# Side-chain replacements in a minibinder against protein-L-isoaspartate carboxylmethyltransferase

The target was a Microbacteriaceae protein annotated as protein-L-isoaspartate carboxylmethyltransferase, possibly a single domain of it.

Target sequence: MPFRSKDTLQAWLAEFDASGAAGGGVAFVAEQDPVDGVDSGLVIFPLANATTSVYLAPRAVGEPDWRVTFEAQPEVTELSPEAVYELSSELMHAADLCAFLQRKSVEHMAQLAADAQN

Starting binder, 63 residues: MKTREEIARILRRAIKSGKPANGFAFLERAKNDEKALEYGVERLERLQRENPEAFERIIAELQ

Modelled complex:
Amino acid sequence: MPFRSKDTLQAWLAEFDASGAAGGGVAFVAEQDPVDGVDSGLVIFPLANATTSVYLAPRAVGEPDWRVTFEAQPEVTELSPEAVYELSSELMHAADLCAFLQRKSVEHMAQLAADAQN
Amino acid sequence: MKTREEIARILRRAIKSGKPANGFAFLERAKNDEKALEYGVERLERLQRENPEAFERIIAELQ
């Protein structure tokens, strides 16, 4: 049974969205290349106020710790002050989602370890 | 000016050949995910409107 299957991540994301957290409904789980096999961990977080690609993923396969990755930016981004305020809100929401996915991953690992002992 | 379909075709070929440009590396991890591809295409369409010079540079890197 995969540690963090796509279905598991979709359920966690749905839980986050249902909680009414700001930024809910914007992110989506991407199906990762099956080479990793037993662990999935790619959540795309579109930014409305920047062209930078942002995604959330575990530090490594099997790790409960998640990171927000900012890809290399191909061009200079110029934003009005208002757009910068909105971008900061988007980044805070990405951090909240990342922290949530990390908590769910830690809880899930603990449950899997408990199940394996029984 | 390239159409959405032309952009998608270019992006799919780049993914298959292992050549996504900077800013699109997430697609190497999600080669078969249509929603991730659509997002990549939308970003390129926006770039074409807002910075055509950068768009052409990135399109050249993808080919």

The target's site consisted mostly of loops. It offered hydrophobic side chains (Phe28, Leu42, Ile44, Pro46, Tyr55), hydrogen-bonding groups from Leu47 to Ser53, and acidic stretches around Asp33 and from Glu71 to Glu75.

All structures, and all verdicts on binding, were computed rather than measured. Each mutant was built from and compared with the best design so far, called the reference.

## N22E and K35W

This pair was likely a setback. In the reference, binder Asn22 rested against target Ala72, and binder Lys35 against target Phe28. The mutant could not be placed reliably, so neither the added charge nor the bulky ring could be singled out.

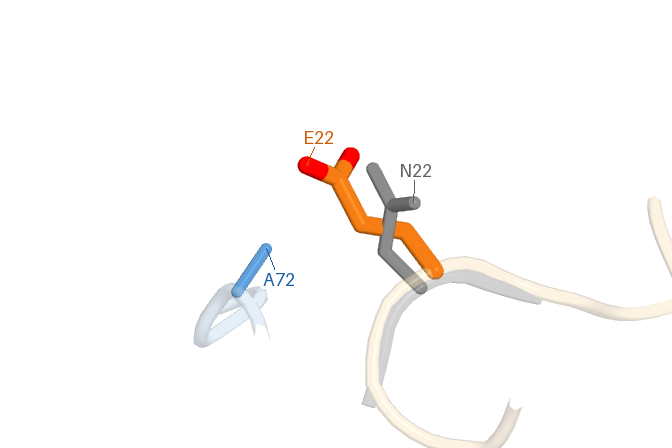
N22E beside target Ala72, with the old side chain gray, the new one orange and the target's residues blue. The close-ups each come from a single predicted structure, whose polar contacts are dashed; the discussion ignores those that don't recur across predictions.

## F26N and R46I

These replacements yielded a far looser predicted binder, with no dependable placement. Binder Phe26 had nestled among target Ile44, Ser53, Tyr55 and Glu71, while binder Arg46 hydrogen-bonded to the backbone of target Ala48. Losing either the aromatic packing or the hydrogen-bond donor could have been responsible.

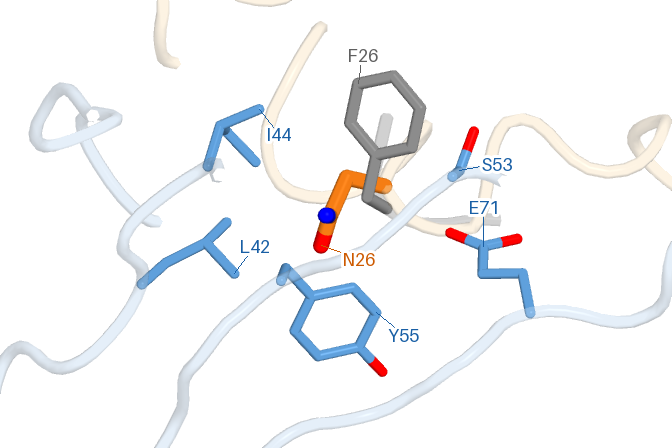
F26N, overlaid on the reference pose, among target Ile44, Ser53, Tyr55 and Glu71.

## G23Q and F26D

In this model, G23Q with F26D left binding much worse and the arrangement uncertain. The backbone of binder Gly23 had hydrogen-bonded to target Ser53, Glu71 and Ala72. Glutamine may have crowded that close approach, or binder Asp26 may have suited the hydrophobic patch beside target Glu71 poorly.

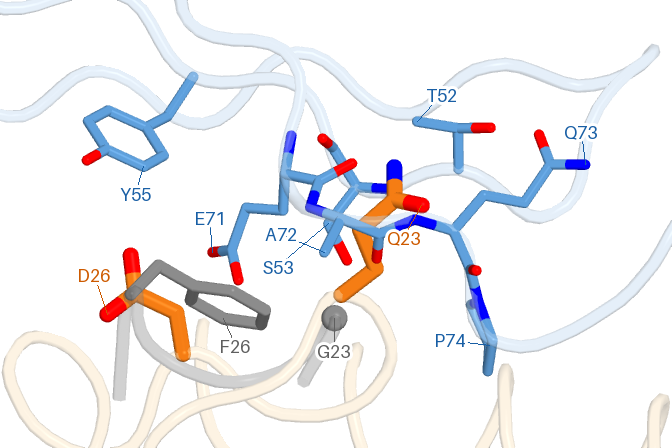
G23Q and F26D, overlaid on the reference pose, near target Ser53, Tyr55, Glu71 and Ala72.

## N22P

My guess from the prediction was that N22P greatly weakened binding. Binder Asn22 had leaned on target Ala72, and the mutant found no convincing fit. Proline restricts the backbone and lacks an amide hydrogen, so it may have distorted this hydrogen-bonding loop.

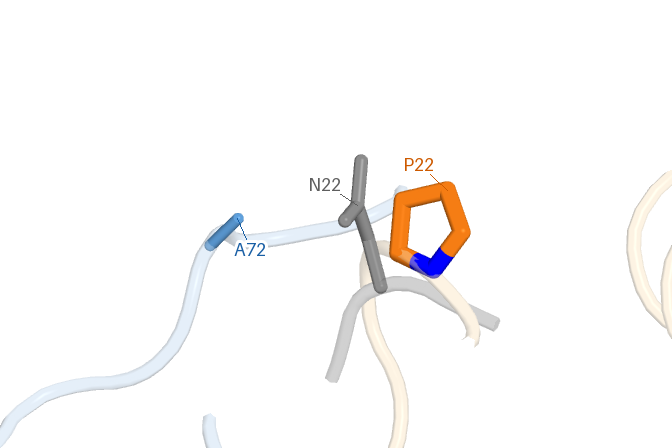
N22P, overlaid on the reference pose, beside target Ala72.

## A25P and A30Y

Had the binder taken on this pair, the expected result was a large loss of binding. No reliable complex emerged. Proline may have broken the backbone hydrogen bond from binder Ala25 to target Glu71. Alternatively, tyrosine may have overfilled the space where binder Ala30 grazed target Ala30, Glu31 and Leu42.

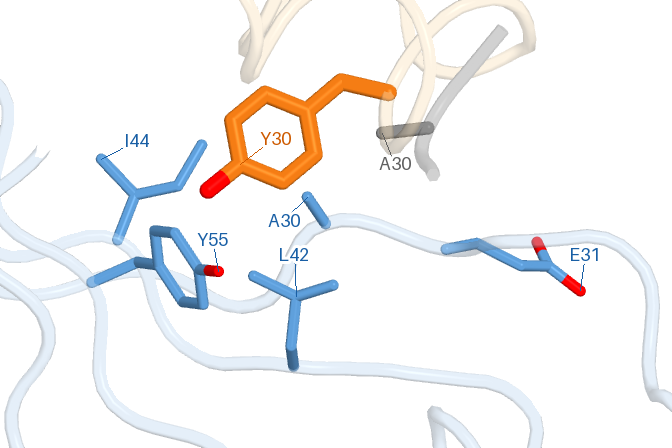
Binder A30Y near target Ala30, Glu31 and Leu42.

## R29L and E50D

This pair was likely a wash and was not kept. Binder Arg29 had hydrogen-bonded to target Gln32, Asp33 and Gly41. Leucine gave up those bonds but retained target Leu42 and reached Tyr55, while binder Lys31 lost its salt bridge to target Asp33. Hydrophobic packing perhaps offset the polar losses. Neither acid at binder position 50 made lasting contact.

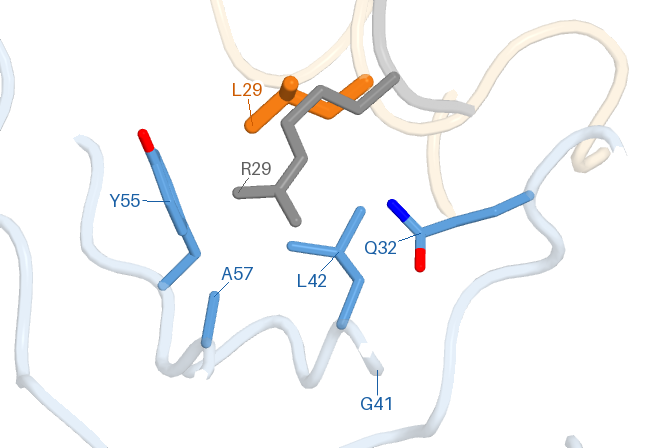
R29L among target Gln32, Gly41, Leu42 and Tyr55.

## R43Q and R57K

Applied to this binder, the pair gave tighter predicted binding, and the mutant became the reference. Binder Gln43 preserved hydrogen bonds to target Thr51 and Ser53. Binder Lys57 settled against target Pro74 and formed a salt bridge with Glu75, residues the arginine had only brushed. Binder Arg46 also gained bonds to the target backbone at Leu47 and Ala50. Either replacement could have supplied the benefit.

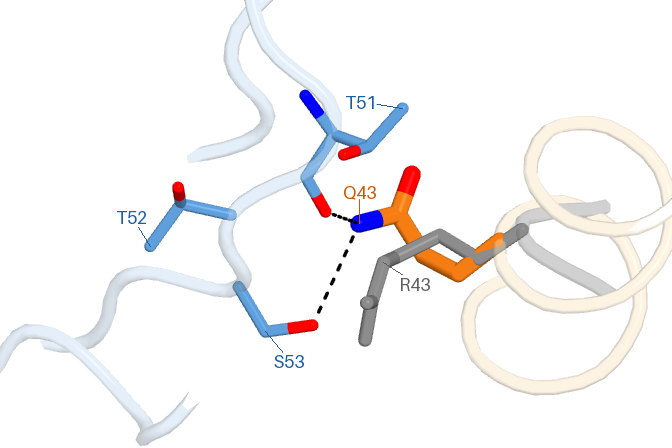
R43Q beside target Thr51, Thr52 and Ser53.

## E53I and A54G

In this model, the pair made binding far worse, with no trustworthy placement. Binder Glu53 had lain against target Glu75 despite their like charges, and binder Ala54 against target Pro74 and Glu75. Both new residues favor helices less than those they replaced, so the local helix may have suffered.

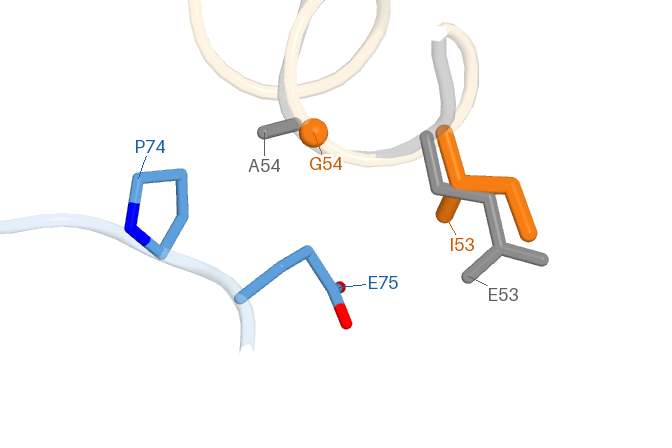
E53I and A54G, overlaid on the reference pose, near target Pro74 and Glu75.

## F24I and A30L

I read the prediction as a severe weakening of binding. Binder Phe24 had only skimmed target Ser53 and Glu71, and binder Ala30 was similarly peripheral near target Leu42. Such light contacts did not explain the loss, and the mutant's position was too uncertain to interpret.

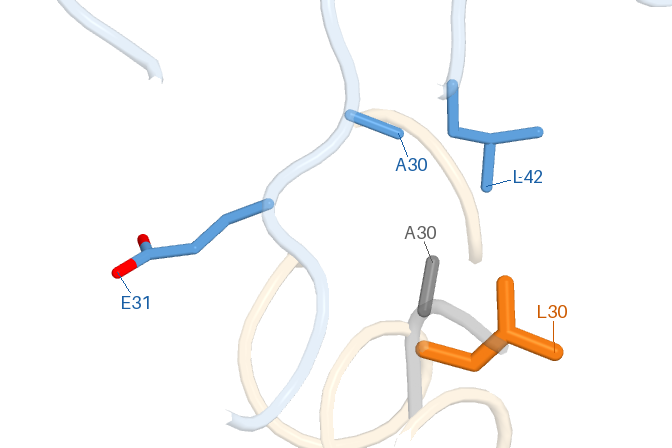
Binder A30L, overlaid on the reference pose, near target Ala30, Glu31 and Leu42.

## G23I

Adopting G23I would have brought a large predicted loss of binding. The backbone hydrogen bond to target Ser53 disappeared, as did the packing of binder Asn22 against target Ala72. Isoleucine made only glancing contacts, suggesting that glycine's lack of a side chain had let the loop sit close.

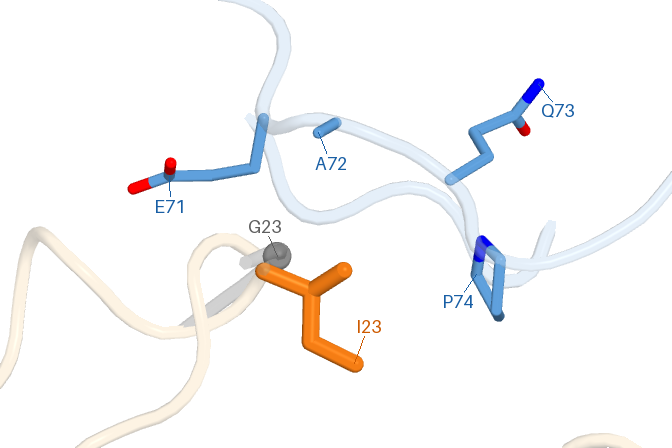
G23I beside target Glu71, Ala72, Gln73 and Pro74.

## E53I

E53I alone was likely a major setback, and it left no credible complex. Removing a negative charge beside target Glu75 might have seemed helpful, but binder Glu53 also packed there and perhaps supported its own helix. A large loss therefore did not require A54G.

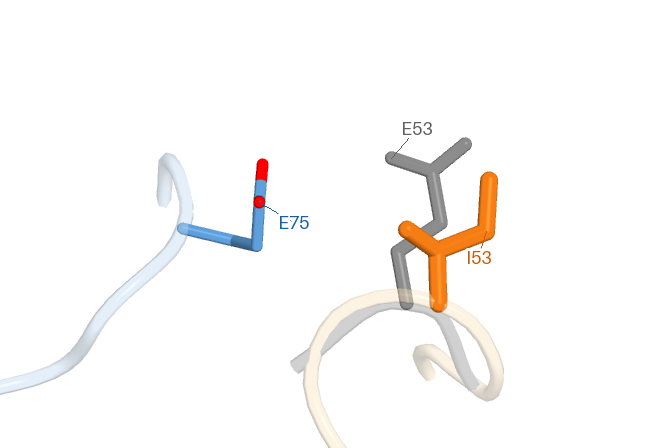
E53I, overlaid on the reference pose, beside target Glu75.

## Q43Y

Q43Y yielded a looser predicted binder. Tyrosine kept the hydrogen bond to the backbone of target Thr51 but lost the one to Ser53, which binder Tyr39 picked up. The new ring lay against target Thr51 while binder Arg46 and Leu47 lost their packing there, suggesting that it displaced useful neighbors.

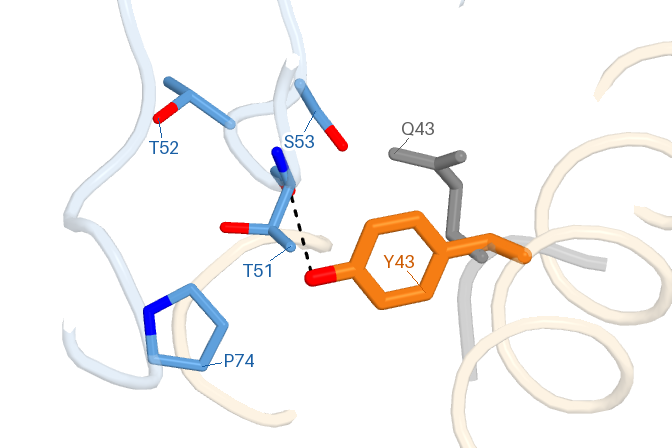
Q43Y near target Thr51, Ser53 and Pro74.

## A25Y and A36V

In this model, the pair appeared to improve binding, and both replacements entered the reference. Binder Val36 pressed against target Ala30, which alanine had scarcely reached, and binder Tyr25 retained the backbone bond to target Glu71. Binder Glu50 also gained contact with target Thr51. Valine plausibly filled a small gap, though its effect was not isolated.

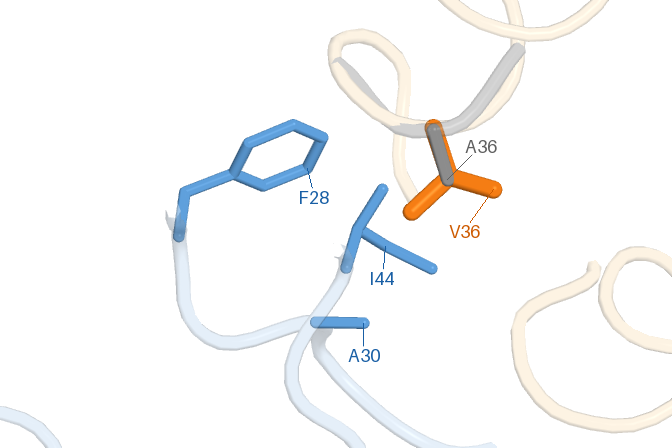
A36V near target Phe28, Ala30 and Ile44.

## Q43Y and A54H

My guess from the model was that this pair sharply weakened binding. Binder Tyr43 again lacked the bond to target Ser53. Binder His54 reached target Gln73, but binder Phe26 lost packing against target Ser53 and Glu71. The two larger side chains may have shifted the binder on its site.

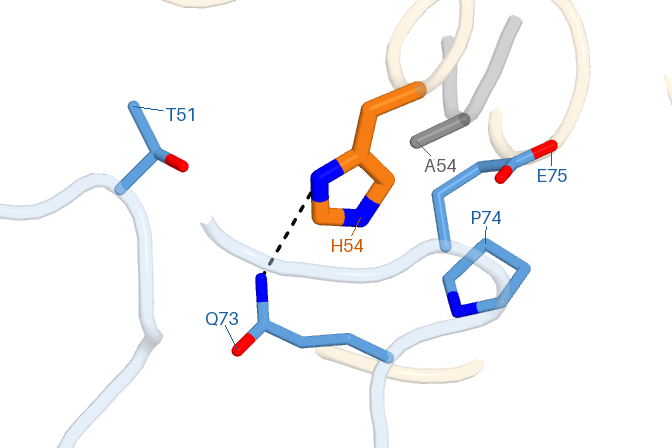
A54H near target Gln73, Pro74 and Glu75.

## K57R and I58A

Had the binder adopted these replacements, a loss of binding was expected. Binder Arg57 maintained the salt bridge to target Glu75. However, Ala58 could not reach target Pro74 as isoleucine had, and binder Ala54 lost that contact too. This pointed toward reduced hydrophobic packing, without proving I58A responsible.

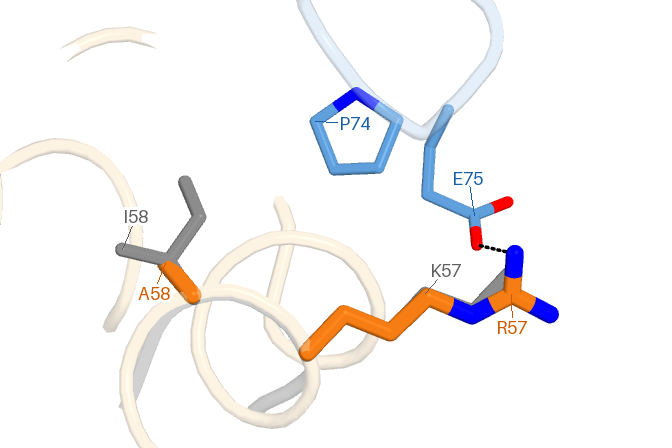
K57R and I58A beside target Pro74 and Glu75.

## N22E and G23A

This combination was likely a step backward. Binder Glu22 lost asparagine's packing against target Ala72, and binder Ala23 lost glycine's backbone bonds to target Ser53 and Ala72. Even a methyl group may have crowded the loop, although the new acid near target Glu71 could also have contributed.

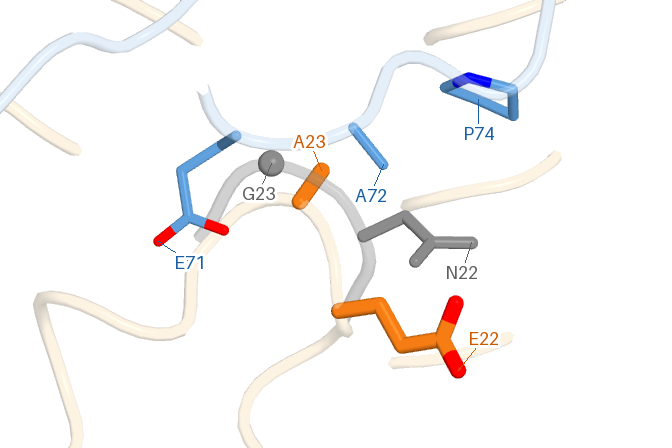
N22E and G23A near target Glu71, Ala72 and Pro74.

## E28Q

E28Q yielded a tighter predicted binder and was carried forward. Glutamate had made no stable contact, and glutamine only brushed target Asp33. Binder Phe24 regained a backbone bond to target Glu71, while binder Phe26 and Arg29 shed contacts. These exchanges gave no clear explanation, but removing a negative charge near an acidic surface may have eased repulsion.

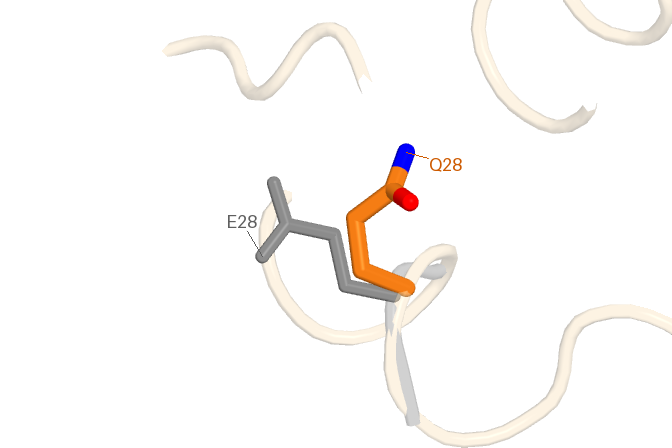
E28Q, with no target residue close enough to be drawn.

## Q28Y and K35R

In this model, the pair left binding no better or worse, so the reference stood. Binder Tyr28 made no persistent contact, and binder Arg35 lay against target Phe28 as lysine had. Position 28 stayed neutral, consistent with charge mattering more there than shape.

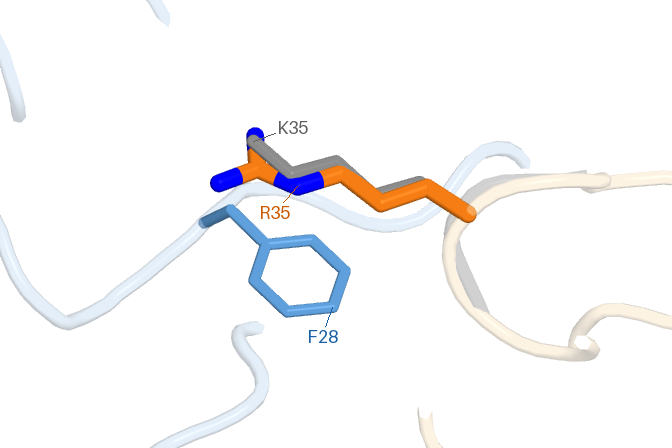
K35R beside target Phe28.

## K35L and K57T

I took the prediction to mean that this pair weakened binding. Binder Leu35 still met target Phe28. Binder Thr57 kept target Pro74 but lost both the packing and the salt bridge with target Glu75, making this short, neutral side chain the likelier cause, though it was not tested alone.

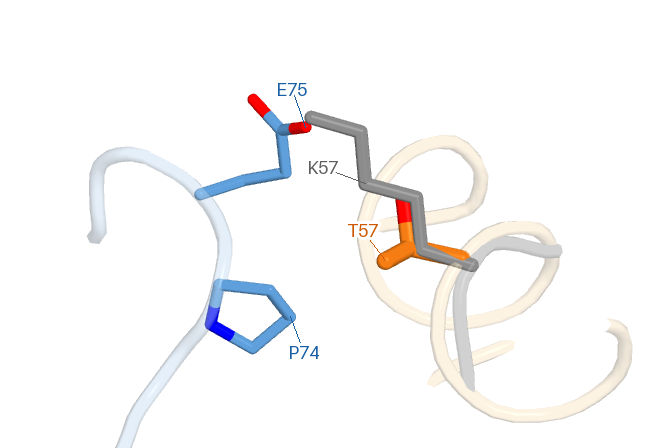
K57T beside target Pro74 and Glu75.

## The final design and what the target favored

The best design carried A25Y, E28Q, A36V, R43Q and R57K. It had a confidently modelled interface and was predicted to bind far better than the start.

Final sequence: MKTREEIARILRRAIKSGKPANGFYFLQRAKNDEKVLEYGVEQLERLQRENPEAFEKIIAELQ

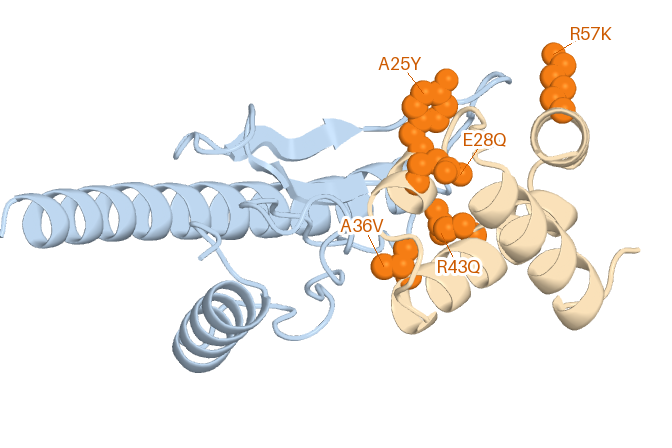
The final complex, with the target pale blue, the binder pale orange and side chains that differ from the start as orange spheres.

The predictions favored a binder whose backbone at positions 23 to 26 hydrogen-bonded to target Ser53, Glu71 and Ala72, with asparagine at 22 and glycine at 23. Hydrophobic packing came from binder Phe26 on target Ile44 and Tyr55, binder Tyr39 on target Phe28, Ile44 and Pro46, and binder Val36 on target Ala30.

Along the target's Leu47 to Ser53 stretch, they favored flexible hydrogen-bond donors, binder Gln43 and Arg46. Around target Pro74 and Glu75, the preferred binder combined Glu53, a small Ala54, a positive residue at 57 and a hydrophobic Ile58. Binder position 28 fared better neutral than acidic.

The predictions argued against proline at binder position 22, a side chain at 23, tyrosine at 43 and isoleucine at 53. On the less direct evidence of paired replacements, they also discouraged small polar residues at 26, bulk at 30 and shorter side chains at 57 or 58.